# Side Chains at the Interface of a DUF551 Minibinder

Our target is a DUF551 domain-containing protein from Escherichia.

Target sequence: MINRTKLEHILEYARQQRRFGQHCKIPPGDMVEIVEIAMRKAGNSPVTPDSWISCSERMPAQDDWILIYSKHGEYMAGQVQGEYVELSDGTLSWLGNALYWMPLPEPPQEVNRG

Starting minibinder: SSKREVRKELARLATLFMNSGNPELISMFLILIEAYPEAMSSREAREEFRELMEEFEAIYEIIEANS

Predicted complex (target, then binder):
């Protein structure tokens, strides 16, 4: 297990490499520790993968922002528009190909619109 | 950035991380989206979340370069 001081050194090294346009090698266990520290700063616990919803049980609502897993084995994310999801690059993907989906959380700007 | 830009960036990161085929990157993204509702409860929290997304993308680049 990486202690806090070692993790801080790894992060500083990674930031320095990024600043100079370099890539660095970080052992996989160290990457898990980095993620856990970042998430503690955001105030969250480890994620559960049980958030996926089967399209056979419930479809997403219009205008929802979602992540989908398709029958072609591909993940896609964007906003529901009709029978499609508009991806971040503007491409439309048919929801009929989706097997599972989960909501991307909504930002708090909903106060302005209601 | 606008709330719309944050949503689009989150969707872009979702596509990037989830298609990586790397369990650590997938776990990192699923952790990120669990944090999103709490982080977006205020304007300050939204800016902190945007910075967290930038850190996650930087880590993604490091991991993929070392894979």
């Amino acid at each position: 297990m990486i202690n806090r001081t070692k993790l801080e050194h790894i992060l500083e090294y990674a930031r320095q490499q990024r600043r100079f346009g370099q890539h660095c090698k970080i052992p996989p266990g160290d990457m898990v520790e980095i993620v856990e520290i970042a998430m503690r700063k955001a105030g969250n616990s480890p994620v559960t993968p049980d958030s996926w919803i089967s399209c056979s049980e419930r479809m997403p609502a219009q205008d929802d922002w979602i992540l989908i897993y398709s029958k072609h084995g591909e993940y896609m994310a964007g906003q529901v528009q009709g029978e499609y999801v508009e991806l971040s690059d503007g491409t439309l993907s048919w929801l009929g190909n989706a097997l599972y989906w989960m909501p991307l959380p909504e930002p708090p700007q909903e106060v302005n619109r209601g | 950035s606008s709330k719309r830009e944050v949503r689009k960036e989150l969707a872009r990161l979702a596509t990037l991380f989830m298609n990586s085929g790397n369990p650590e990157l997938i776990s990192m993204f699923l952790i990120l989206i669990e944090a999103y509702p709490e982080a977006m409860s205020s304007r300050e929290a939204r800016e902190e979340f945007r910075e967290l997304m930038e850190e996650f993308e930087a880590i993604y680049e490091i991991i993929e370069a070392n894979s």

Every structure and every verdict on binding here is a prediction from a modeled interface, with nothing measured.

## The helix 1 face and the contacts of helices 2 and 3

We begin with A11L/F29M, taking the starting design as our reference. Binder A11 sits against target W65 and A77, while binder F29 only grazes target L104. The pair is predicted to destabilize the complex strongly, and no reliable binding arrangement emerges. Leucine may be too large for alanine's place, though we cannot separate the two substitutions.

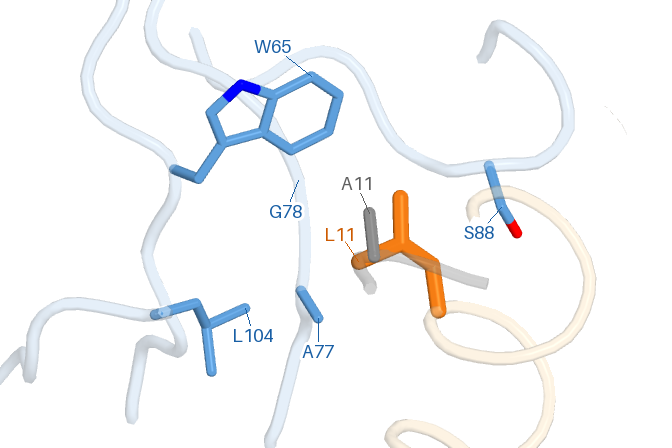
A11L near target W65 and A77, with the old side chain in gray, the new one in orange and target residues in blue. Here and below, any dashes link polar atoms that lie close in one sampled model; a bond that most other predictions lack is treated as absent in the text.

Next comes Y36W/I59T. Binder Y36 brushes target P105 and P107, and binder I59 rests on target M31. Predicted stability is essentially unchanged. The binder shifts, with tryptophan on P105 and threonine still on M31, so both replacements seem tolerated. We keep the reference.

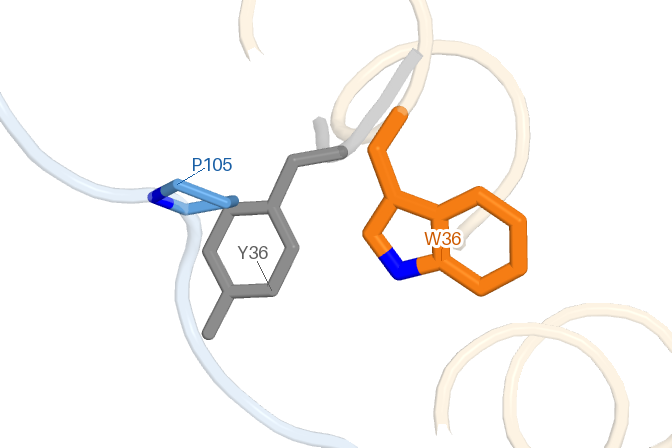
Y36W beside target P105, with the old binder overlaid on the new pose.

In A11G/E54S, we remove the methyl group that meets target W65 and A77, along with a glutamate that skims target R18. The model predicts severe destabilization and cannot place the binder with confidence. Glycine may cost both packing and helix stability, although E54S could contribute.

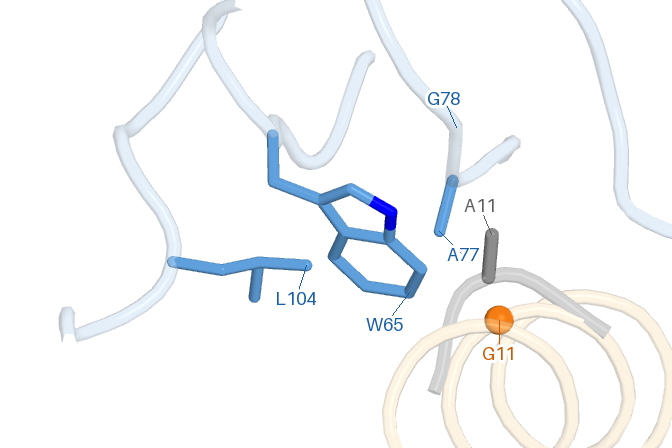
A11G near target W65, A77 and G78.

What about R7V? This binder arginine lies against target W65, E106 and P107, forming a salt bridge with E106. Valine is predicted to destabilize the complex. We have no trustworthy structure to inspect, but a short, neutral side chain cannot supply that charge pair.

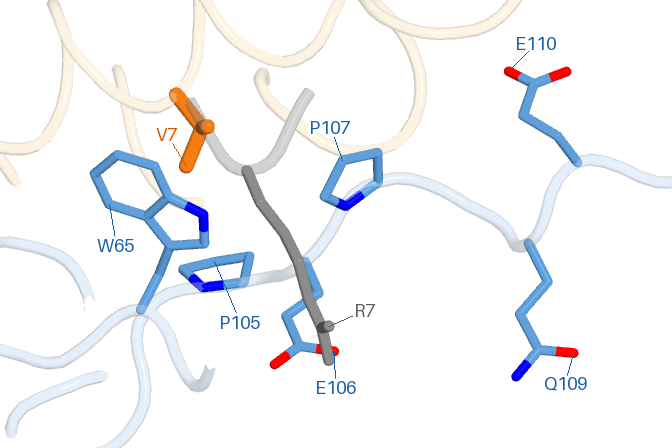
R7V near target W65, E106 and P107.

E55D shortens a helix 3 glutamate that lightly touches target R18. The complex is predicted to be about as stable as before. As the binder moves, aspartate meets target I26 and approaches the like charge of target D30, while binder I31 gains target K41. These effects may cancel.

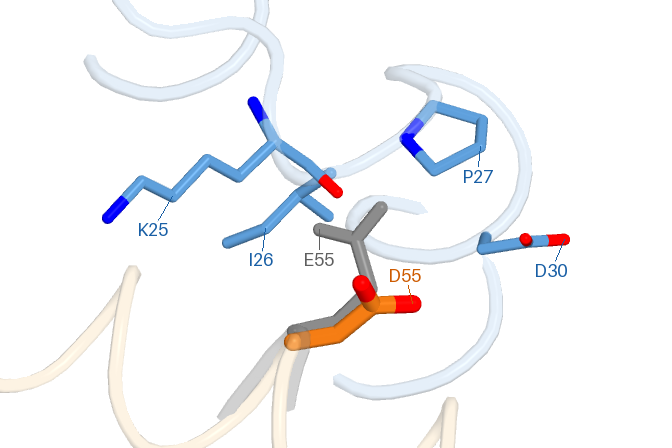
E55D near target I26 and D30, with the old binder overlaid on the new pose.

Now take M18V/I63W. Binder M18 nestles against target L67 and Y75, and binder I63 against target M31. Strong destabilization is predicted, leaving the binding geometry uncertain. Valine may lack methionine's reach, tryptophan may crowd its neighbors, or both.

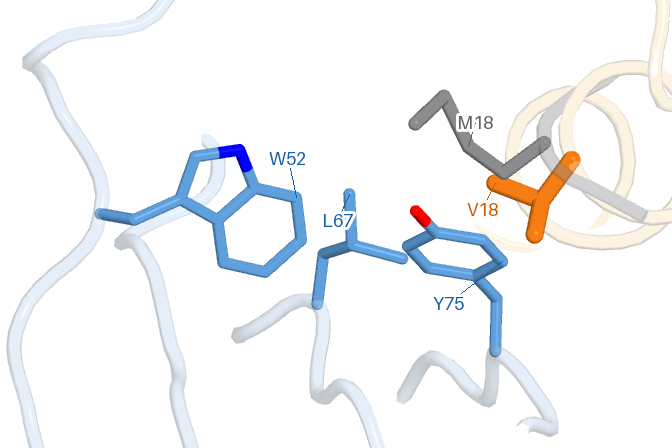
M18V near target L67 and Y75, with the variant overlaid on the earlier design's pose.

A11V/N66I changes the alanine facing target W65 and A77, plus an asparagine with no regular partner. This variant is predicted to destabilize the complex greatly, again without a dependable structure. Leucine, glycine and valine together suggest that binder position 11 suits alanine's size, but each comes with a second substitution.

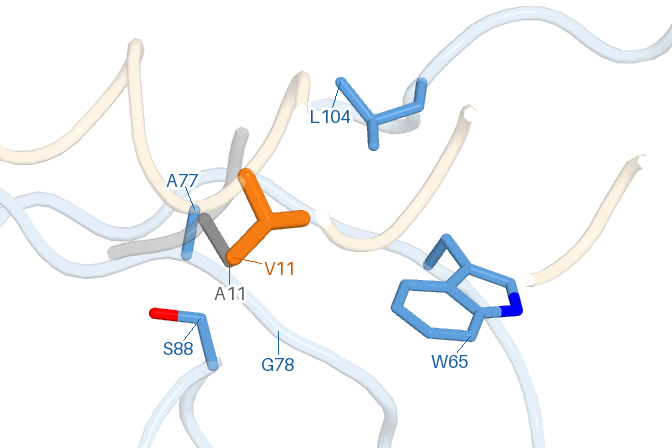
A11V near target W65, A77 and G78.

## Helix 2 and the target's strands

L30F replaces a helix 2 leucine that has no consistent contact with the target. Phenylalanine is predicted to stabilize the complex. The binder adjusts its position and the ring settles against target V47 and M102, probably reaching nonpolar surface that leucine could not cover. We carry L30F forward in the new reference.

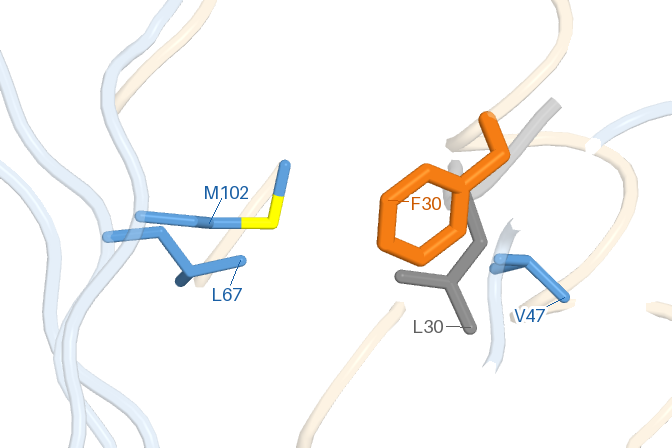
L30F among target V47, L67 and M102.

With N19K, we change a binder asparagine that leans on target Y75 and hydrogen-bonds to its backbone. The prediction is a sharply destabilized complex. Lysine only skims Y75, and the hydrogen bond disappears. A backbone partner has little freedom to move, so the short amide's geometry probably matters.

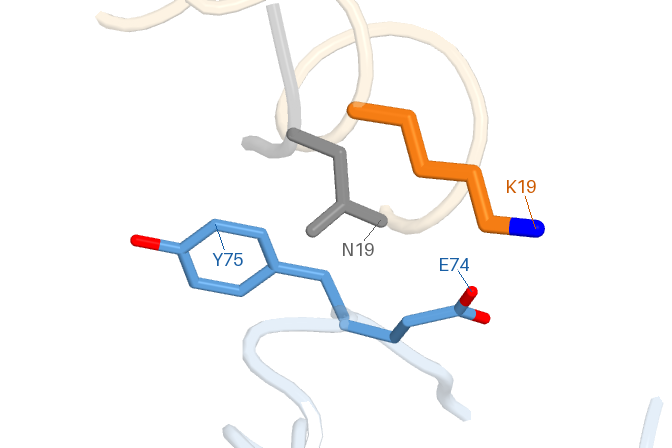
N19K beside target E74 and Y75.

I31V trims a binder side chain that touches target A38. Predicted stability hardly moves. The binder repositions and valine has no lasting contact, which suggests that the A38 contact contributes little. The reference keeps isoleucine.

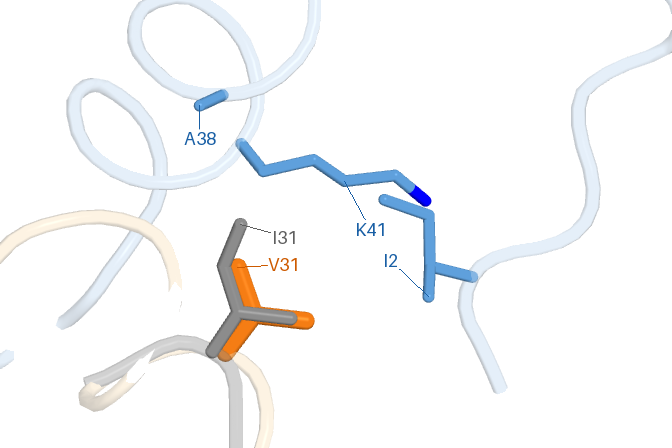
I31V near target A38 and K41.

One turn away, S27M replaces a serine that grazes target A38 and A42. This substitution is predicted to destabilize the complex. Methionine reaches target M39, and the shifted binder brings its I31, I59 and I62 against target M39, I34 and A14, respectively. Those added contacts do not explain the loss; perhaps a small residue lets the helix sit more comfortably.

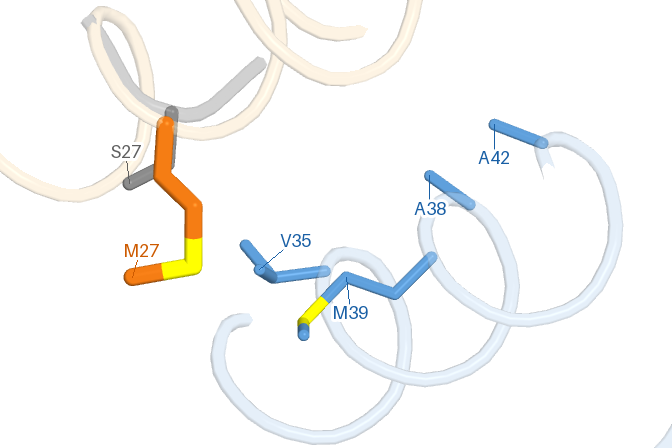
S27M near target A38, M39 and A42.

Consider R12P/F30H. Binder R12 makes glancing contact with target S88, and binder F30 covers target V47 and M102. Together the substitutions are predicted to destabilize the complex severely, and no convincing placement is found. Proline could disrupt helix 1, and polar histidine may suit the greasy patch poorly, but neither effect is isolated.

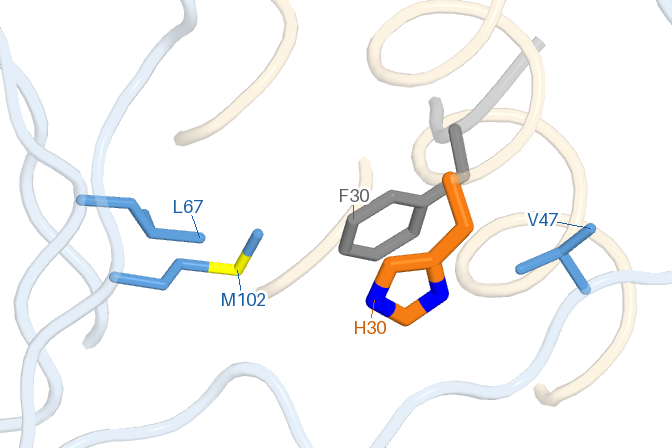
F30H among target V47, L67 and M102.

K8E reverses the charge of a binder residue lying on target W65. Here the model predicts destabilization. Glutamate still meets W65, and a shift brings binder I59 onto target I34. The contacts offer no clear cause, though a negative charge may be unwelcome near target E86.

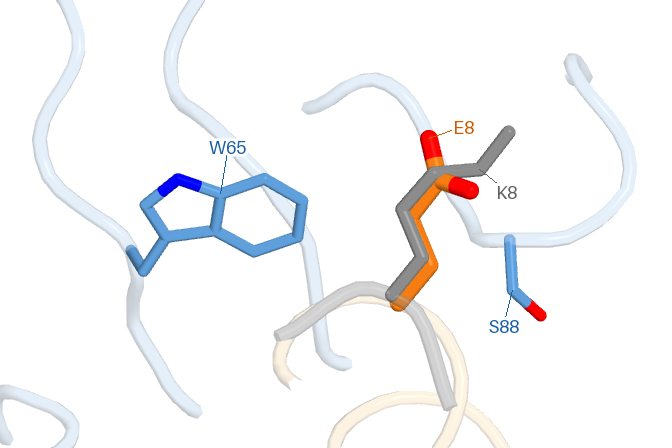
K8E beside target W65 and S88.

K8W/A58D changes that same lysine on target W65, along with a helix 3 alanine lacking a steady partner. The predicted effect on stability is neutral. Tryptophan spreads across target W65, E86, L87 and S88. Meanwhile, the binder shifts: its V6 gains target P107, its F30 trades target M102 for P105, and its Y36 and P37 lose P105. Gains and losses may balance, and the reference stands.

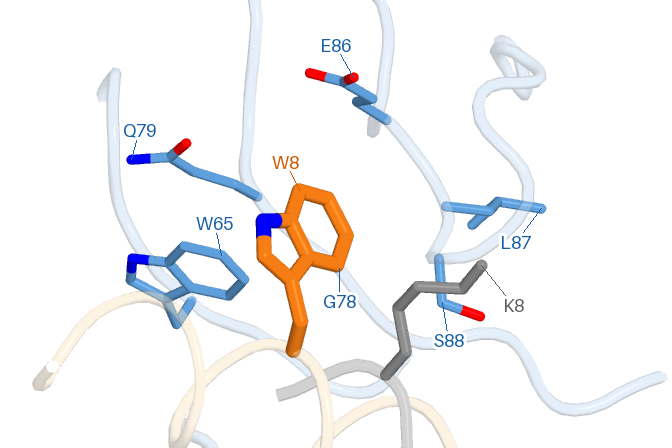
K8W near target W65, E86, L87 and S88.

## The ends of helix 2 and the target's proline-rich loop

In E24I/S41R, the original glutamate just brushes target M39, and the serine has no persistent contact. The pair is predicted to stabilize the complex and becomes our reference. Isoleucine rests on target V35, binder L10 gains target L104, and the arginine finds no regular partner. Nonpolar packing by I24 is a plausible explanation, but we cannot assign credit to either substitution alone.

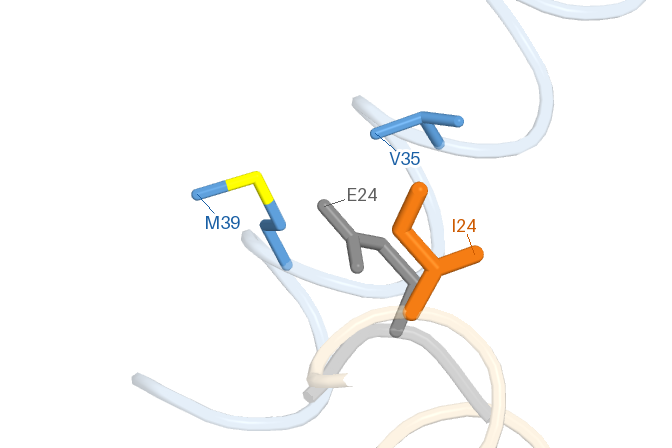
E24I beside target V35 and M39.

Now for Y36N. In this reference, the binder's tyrosine lies along target L104, P105 and E106 and hydrogen-bonds to E106. Asparagine is predicted to destabilize the complex markedly. It holds none of those contacts, and as the binder moves, its L10, I31 and P37 lose packing too. Binder V6 and R7 gain target P107, and binder T15 hydrogen-bonds to the backbone of target A77, apparently without compensating. Since tryptophan seems tolerated in the starting design, a large aromatic ring may be what counts.

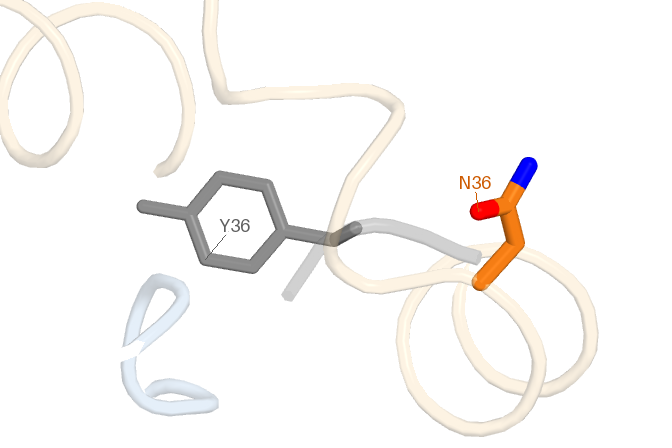
Y36N with the old binder overlaid on the new pose and no target residue close enough to draw.

R7P replaces the binder arginine that touches target W65 and pairs with target E106. A destabilized complex is predicted. Proline keeps W65 but loses the salt bridge, and binder L10, Y36 and P37 give up contacts with the target loop. Binder A11, E55 and I59 gain packing elsewhere. The missing positive charge is a likely cause shared with R7V, and proline may also strain the helix.

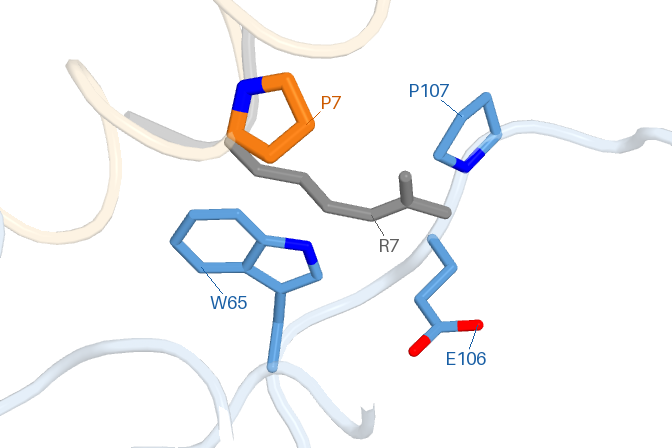
R7P near target W65, E106 and P107.

## What this target wants from a binder

The best design overall carries E24I/L30F/S41R. It is predicted to form a far more stable complex than the starting design, and its interface is modeled with confidence.

Final sequence: SSKREVRKELARLATLFMNSGNPILISMFFILIEAYPEAMRSREAREEFRELMEEFEAIYEIIEANS

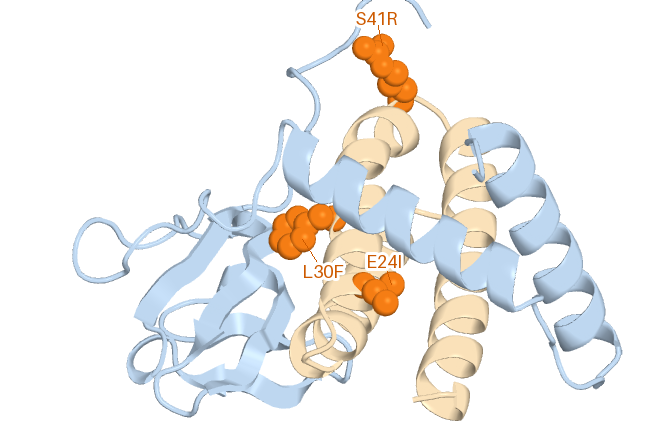
The whole final complex, with the target in pale blue, the binder in pale orange and the E24I/L30F/S41R side chains as orange spheres.

On binder helix 1, the predictions favor arginine at 7 to pair with target E106, and asparagine at 19 to bond with the backbone of target Y75. Less directly, through paired substitutions, they support a small alanine at 11 against target A77 and a long methionine at 18 against target L67 and Y75.

On helix 2, they favor aromatic rings: phenylalanine at 30 for target V47 and M102, and tyrosine at 36 for the loop around target P105. Serine is preferred to methionine at 27, and nonpolar isoleucine at 24, facing target V35, is favored at least alongside arginine at 41. Helix 3 adds modeled packing on target L11 and salt bridges from binder E51 and E55 to target R15, though their importance is not established.

The predictions argue against proline in helix 1, glutamate at binder position 8, and giving up well-matched polar partners. They also caution us against adding bulk simply to gain contacts, since a larger side chain can shift the whole binder without improving its predicted binding.